Side-chain swaps in a minibinder against a SnoaL-like protein

The starting design is a 79-residue minibinder that lays two helices against a SnoaL-like domain-containing protein from Actinomycetes.

Target sequence: MSNPYLDEDGMYRPLEMSEAASASPAYAAARRSWAATNAGDRDAWIAGWNPEGTIEDPVGPSMFDAEGIGHTGTERLLEFWEKAVATPDHIEFRFDRGIAAGDELLCVGTMRTHMGSDIMEIDIAVDYRVDSQGQLVNLRAFWEQDVAMASGLRPLTDDDRAAIAGAVKKDV

Starting design: SERERELERKVKRKAYRLRKLKKFMDFFNEAYEEFKKQGQKDLAVAARQIFDRFKEEYLEVKEEYEEAVEDYLEFLEEQ

This is the structural model for those sequences.
Amino acid sequence: MSNPYLDEDGMYRPLEMSEAASASPAYAAARRSWAATNAGDRDAWIAGWNPEGTIEDPVGPSMFDAEGIGHTGTERLLEFWEKAVATPDHIEFRFDRGIAAGDELLCVGTMRTHMGSDIMEIDIAVDYRVDSQGQLVNLRAFWEQDVAMASGLRPLTDDDRAAIAGAVKKDV
Amino acid sequence: SERERELERKVKRKAYRLRKLKKFMDFFNEAYEEFKKQGQKDLAVAARQIFDRFKEEYLEVKEEYEEAVEDYLEFLEEQ
């Protein structure tokens, strides 16, 4: 197995976290979001969101959120899906630690975005918060645009491709 | 035939890759324009360089796609 973040079925392994965090509704919601992203399943992805939910990715002013107010509501969330989630060939959530507090889970690690023959890898922390029904109400992603853009894209290696072979649907 | 299916799959893979590369180009062109509007010169330059990288790849894959289509059609005509 060439990817320590995935099990033999291509599903994300548990983060390094407490037993209570692993049982939390926020972690369950995050896992469903990651799985829907891997599957390219827009319907499953949006179904995990409160209709009034907000994504901030990155938190603060950014290239597609000049005011830093986030993407709120089903319509804005679907726009975010199409532009940021569905556009890459694949997104890897390489989180190492999770820390739960109340209805929130903070995940820390790296994220890899596969784009054509290239890959971008960033250090990232993401906070997931759920409502009383276990649906996402907030996703707040902390990463530095300057660092990401300065590092730029690097060519994918055979190891990079192998790391997602079990998680990505093959082209038809 | 197995050969026909192989040729058709190659055409489909190249077509899909072209659509994805176009989306990458569009994404980084929008980033470039937005960073320019925000006065973020270094970020705008970086976004444009990434756009140019994907444009180069797009043109290479487009040529490969056209060759794959030609190969597929030639095979069909020879049947």
């Amino acid at each position: 197995m060439s990817n320590p973040y995935l099990d033999e079925d291509g599903m994300y392994r548990p983060l390094e976290m407490s037993e209570a965090a692993s049982a939390s509704p926020a972690y369950a919601a995050a896992r469903r979001s990651w799985a829907a992203t891997n599957a390219g399943d827009r319907d499953a992805w949006i179904a995990g969101w409160n209709p009034e939910g907000t994504i901030e990715d990155p938190v603060g002013p950014s290239m597609f959120d000049a005011e830093g107010i986030g993407h709120t509501g089903t319509e804005r969330l679907l726009e975010f899906w199409e532009k940021a989630v569905a556009t890459p060939d694949h997104i890897e959530f390489r989180f190492d630690r999770g820390i739960a507090a109340g209805d929130e889970l903070l995940c820390v690690g790296t994220m890899r975005t596969h784009m054509g023959s290239d890959i971008m890898e960033i250090d990232i922390a993401v906070d997931y918060r759920v409502d009383s029904q276990g649906q996402l109400v907030n996703l707040r992603a902390f990463w530095e645009q300057d660092v990401a853009m300065a590092s730029g894209l690097r060519p994918l290696t055979d190891d990079d491709r192998a790391a997602i072979a079990g998680a990505v649907k093959k082209d038809v | 035939s197995e050969r026909e299916r192989e040729l058709e799959r190659k055409v489909k893979r190249k077509a899909y890759r072209l659509r994805k590369l176009k989306k990458f180009m569009d994404f980084f062109n929008e980033a470039y324009e937005e960073f320019k509007k925000q006065g973020q010169k270094d970020l705008a330059v970086a976004a444009r360089q990434i756009f140019d990288r994907f444009k180069e790849e797009y043109l290479e894959v487009k040529e490969e796609y056209e060759e794959a289509v030609e190969d597929y059609l030639e095979f069909l005509e020879e049947q």

On binder helix 1, K20 and F24 meet the target around T87 and D89, while F27, A31 and F35 gather at target M63. On helix 2, L43, A46 and I50 cover target M149, and R53 and E57 reach the target's S117 and D118. Every structure and every verdict on binding here is computed, not measured.

Each candidate is built on the best design so far, called the reference, and compared with it. Residues belong to the binder unless marked as the target's.

1. What does F24→K do on helix 1? Prediction: strongly deleterious. F24 rests against target T87, P88, D89 and M115, whereas the lysine variant cannot be placed with confidence. A charge may be hard to bury here, even beside an aspartate.

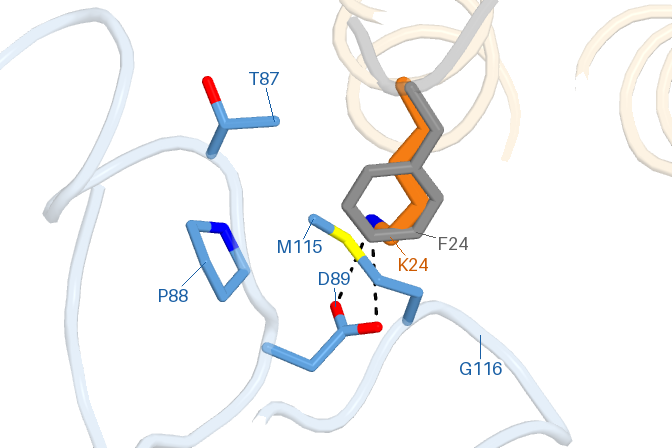
F24→K beside target T87, P88, D89 and M115, with the old side chain gray, the new one orange and target residues blue. In every panel, a dashed line is a polar contact in that particular model; the text goes by what most predictions agree on, which may be fewer bonds.

2. How does F27→L fare on helix 1? Prediction: the swap is beneficial, and this candidate becomes the reference. Leucine touches the same target residues as phenylalanine: M63, F64 and K83. The smaller side chain may fit more easily, though the contacts alone do not explain the gain.

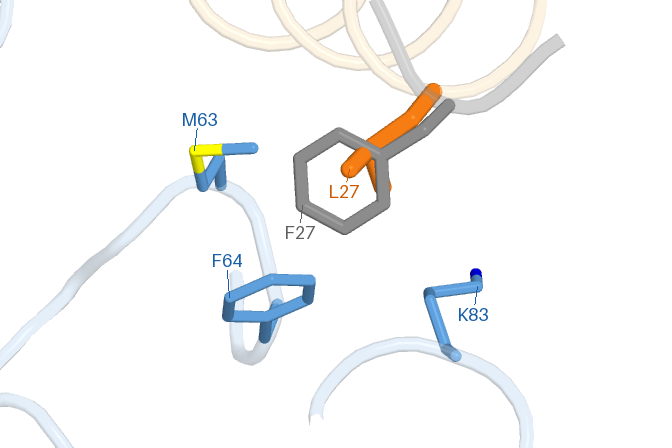
F27→L with target M63, F64 and K83.

3. What follows from pairing L43→F with A47→E on helix 2? Prediction: a strongly deleterious result. L43 lies against target Q145, D146 and M149, and A47 grazes that methionine. With both swaps, no reliable binding arrangement emerges. Extra bulk or an acid near target D146 could be responsible.

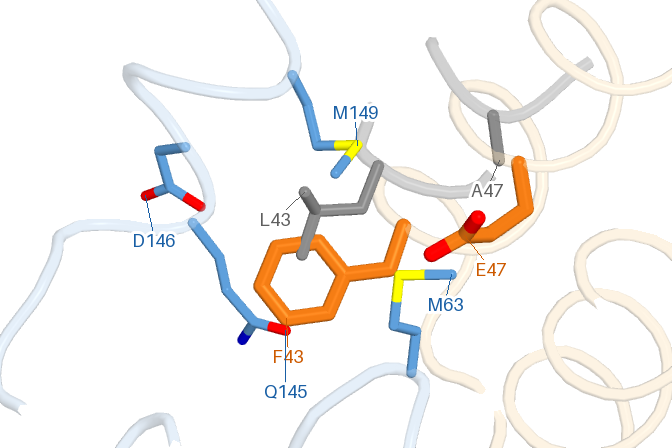
L43→F and A47→E with target Q145, D146 and M149.

4. What about R53→W on helix 2? Prediction: this is strongly deleterious. Arginine forms a salt bridge with target D118 and touches target L153. Tryptophan reaches both but offers a hydrogen bond in place of the charge pair, and E57 loses part of its hold on target S117. Lost charge and added bulk may both matter.

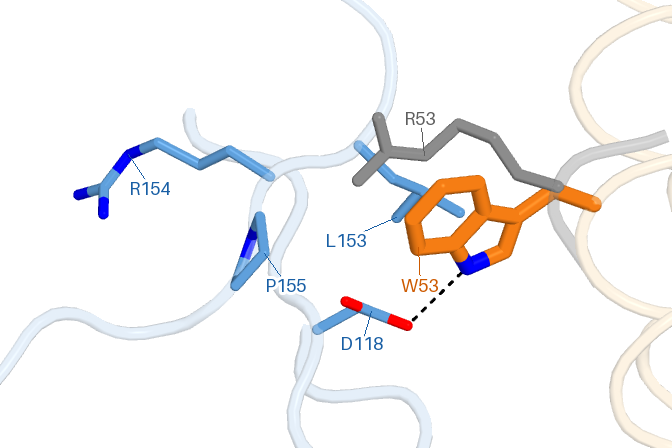
R53→W with target D118 and L153.

5. How does the design respond to L43→R? Prediction: the effect is deleterious. Arginine gains a salt bridge to target D146 but gives up leucine's packing on target Q145, D146 and M149, and F35 also leaves target Q145. Packing seems worth more here than a charge pair.

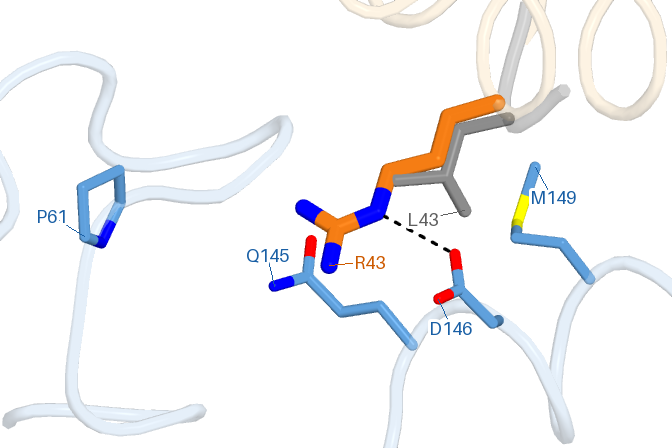
L43→R with target Q145, D146 and M149.

6. What do K20→P and F35→Y do together on helix 1? Prediction: they are deleterious. K20 hydrogen-bonds to the target backbone at A86, T87 and P88 and pairs with target D89, which proline only brushes. Y35 still packs against target M63 and M149 and hydrogen-bonds to target Q145. Proline, which also strains helices, is the likelier cause, but neither swap is tested alone.

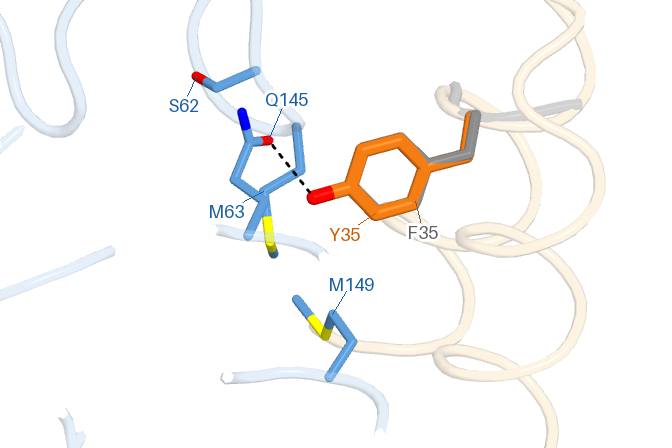
F35→Y with target M63, Q145 and M149.

7. And K20→Q with E57→T, one on each helix? Prediction: deleterious. Glutamine hydrogen-bonds to target T87 and D89 but lacks lysine's salt bridge and wider backbone bonding. Threonine drops E57's bonds to target S117 and finds no lasting partner. Either loss could contribute.

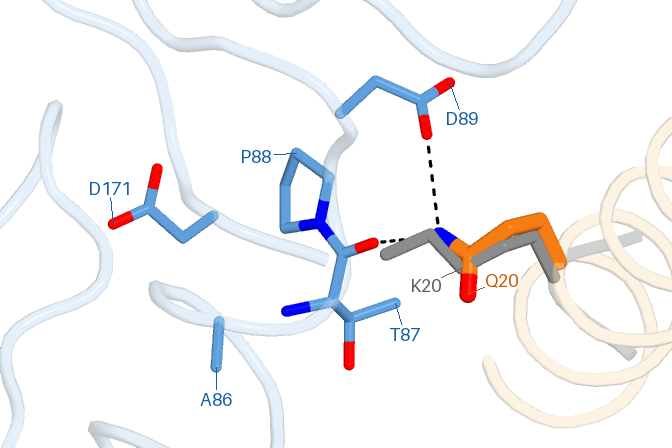
K20→Q with target A86, T87, P88 and D89.

8. What comes of F24→Y plus A31→W on helix 1? Prediction: the pair is deleterious. Tyrosine adds hydrogen bonds to target D89, and tryptophan extends beyond target M63 to target F64 and M149. However, L27, F28 and L43 lose contact with target M63, M149 and Q145, respectively, suggesting that the added bulk disturbs existing packing.

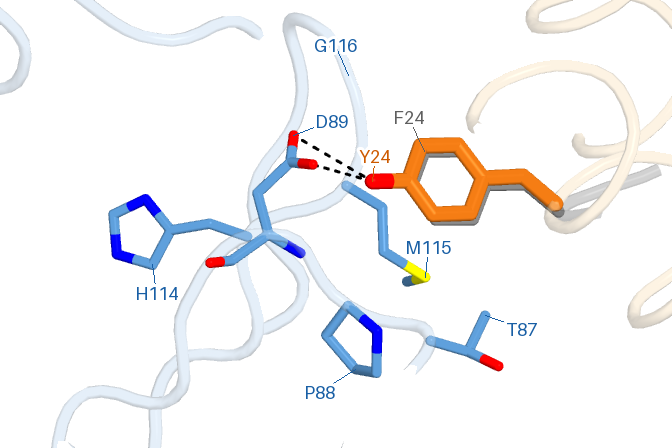
F24→Y with target T87, P88, D89 and M115.

9. How does R53→Y compare with the reference? Prediction: it is deleterious. Like tryptophan, tyrosine trades the salt bridge with target D118 for a hydrogen bond and packing. F54 gains contact with target L153 as I50 loses it, and K20 sheds some contacts. The missing charge plausibly contributes.

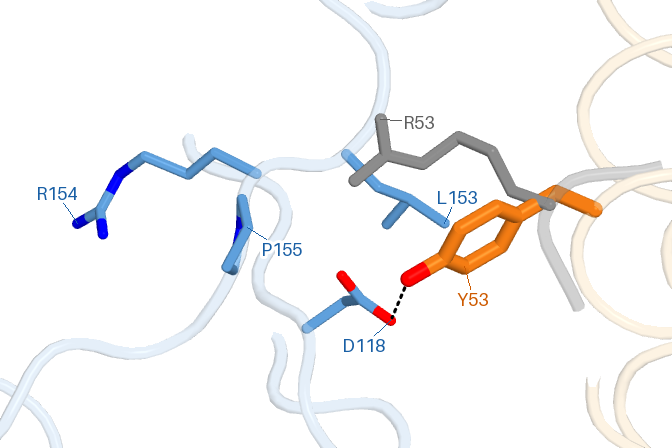
R53→Y with target D118 and L153.

10. What if F35→W accompanies R53→Y? Prediction: the combination is neutral, so the reference stays. W35 keeps phenylalanine's target partners, M63, Q145 and M149, while Y53 again lacks the salt bridge. Since R53→Y alone is predicted to be deleterious, the broader ring at 35 appears to compensate.

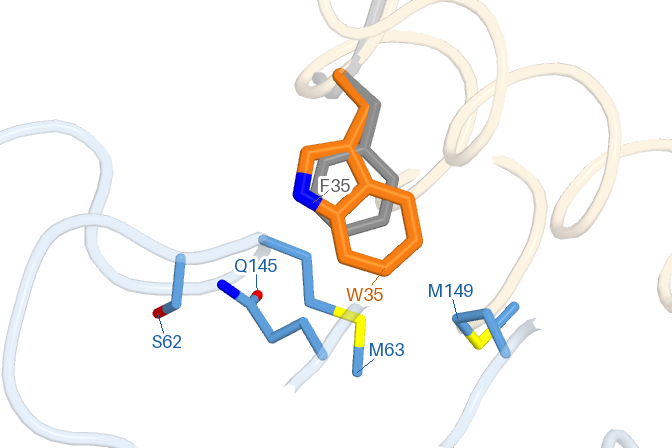
F35→W with target M63, Q145 and M149.

11. What is the effect of F35→L? Prediction: neutral, and the swap is not kept. Leucine retains target M63 but no longer reaches target Q145 or M149, and L27 slips off target M63. The contacts do not explain why these losses are tolerated.

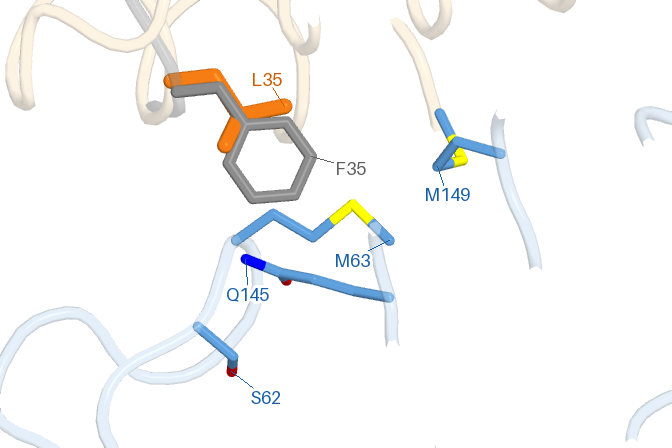
F35→L with target M63, Q145 and M149.

12. How do R53→K and E57→D fare on helix 2? Prediction: together they are neutral, leaving the reference unchanged. Lysine preserves the salt bridge to target D118. The shorter aspartate stays near that like charge and loses the hydrogen bonds to target S117, which suggests those bonds are dispensable here.

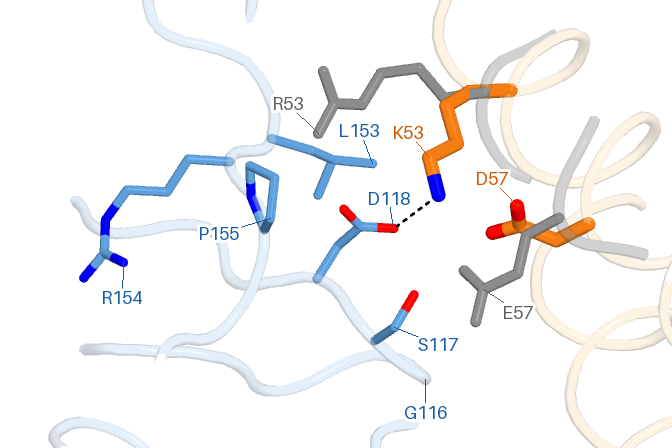
R53→K and E57→D with target S117, D118 and L153.

13. What does A46→G do on helix 2? Prediction: it is beneficial, and joins F27→L in the reference. Alanine sits against target M149, which glycine hardly reaches. Elsewhere, F28 gains target M120 and F54 gains target L153, while K20 loses packing on target D89. Removing the methyl group may let the helices settle better, despite glycine's usual cost to helix stability.

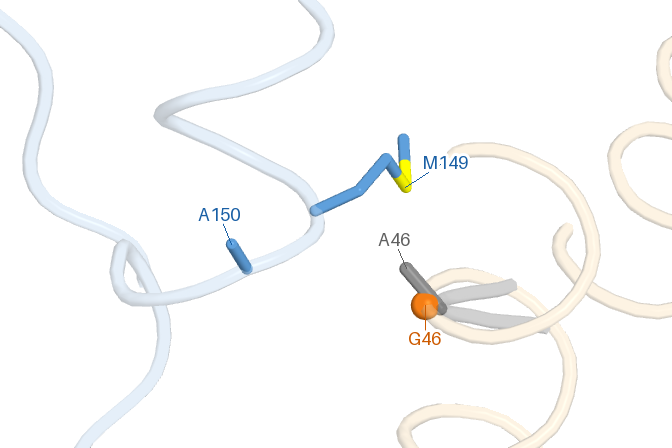
A46→G with target M149 and A150.

14. What about E34→M on helix 1? Prediction: the effect is neutral, and the reference stands. Methionine keeps glutamate's contact with target M63 and adds target A66, but extra nonpolar contact on this loop seems to bring little.

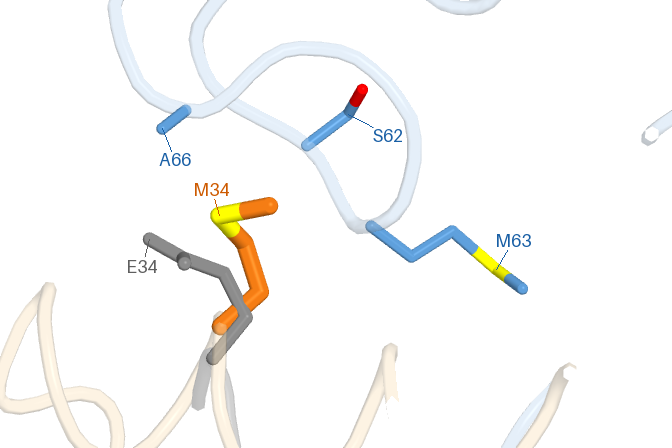
E34→M with target M63 and A66.

15. And E34→R? Prediction: also neutral, so E34 stays. Arginine still touches target M63 and hydrogen-bonds to its backbone, but brings positive charge close to target K83. The two effects may cancel.

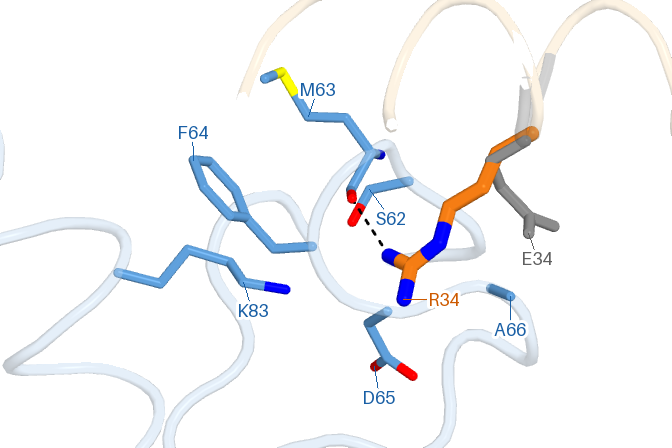
E34→R with target M63 and K83.

16. What happens with F24→Q on helix 1 and F54→L on helix 2? Prediction: the pair is beneficial, and both swaps enter the reference. Glutamine keeps the packing on target T87 and M115 while adding hydrogen bonds to target D89 and the target backbone at T87 and G116. L54 retains target M115 and L153, and I50 gains target G152. An uncharged amide plausibly suits the polar groups around position 24, but neither swap can be credited alone.

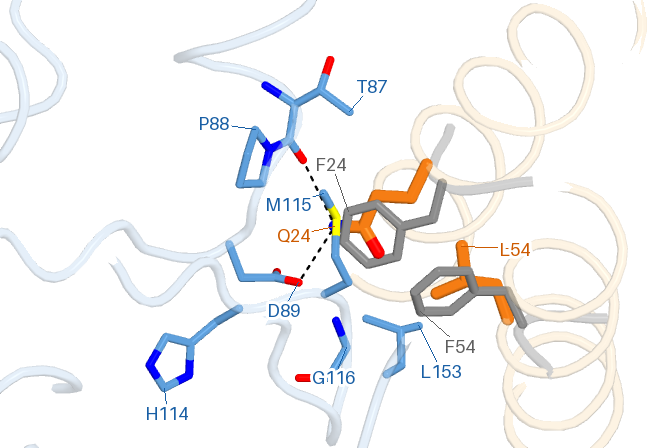
F24→Q and F54→L with target T87, D89, M115, G116 and L153.

17. What results from E30→D with F35→L on helix 1? Prediction: a neutral outcome, with neither swap kept. Aspartate loses E30's salt bridge to target K83, and leucine again holds only target M63. L27 and F28 leave that methionine, but E34 now touches it and Q38 bonds to the backbone of target S62, perhaps offsetting the losses.

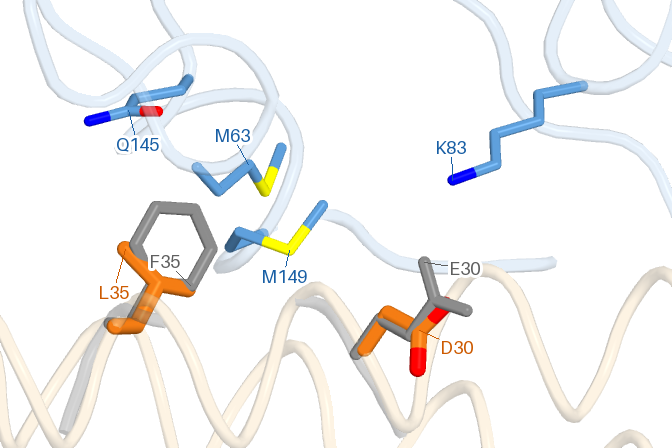
E30→D and F35→L with target M63, K83, Q145 and M149.

The best design overall is candidate 16, which carries F24→Q, F27→L, A46→G and F54→L. It is predicted to be far better than the start, and its interface is modelled with confidence.

Final design: SERERELERKVKRKAYRLRKLKKQMDLFNEAYEEFKKQGQKDLAVGARQIFDRLKEEYLEVKEEYEEAVEDYLEFLEEQ

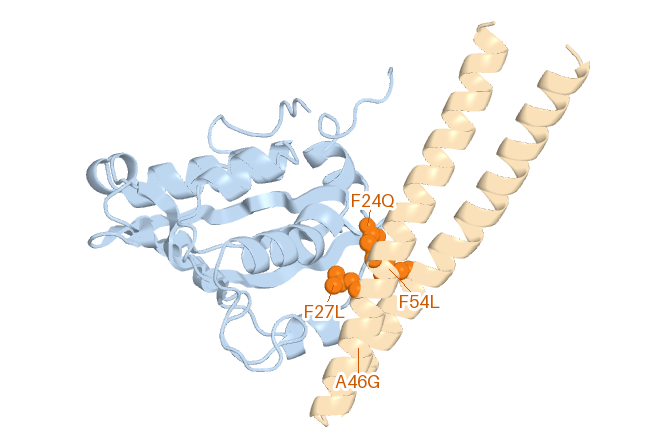
The final complex, with the target pale blue, the binder pale orange and side chains that differ from the start as orange spheres.

Against this target, the predictions favor nonpolar packing around its methionines: L27, F28, A31 and F35 at target M63, L43 and I50 at target M149, and F28 and L54 at target M115. Smaller residues do well at 27 and 46, while position 35 accepts leucine or an aromatic ring and position 34 tolerates either charge.

Among the polar contacts, they favor lysine at 20 for the target backbone from A86 to P88, glutamine at 24 (tested only with L54), and a positive side chain at 53 for target D118. They disfavor lysine at 24, arginine at 43 and an aromatic swap at 53 on its own. Judging only from paired swaps, they also argue against proline at 20, extra bulk at 31 or 43, and an acid at 47.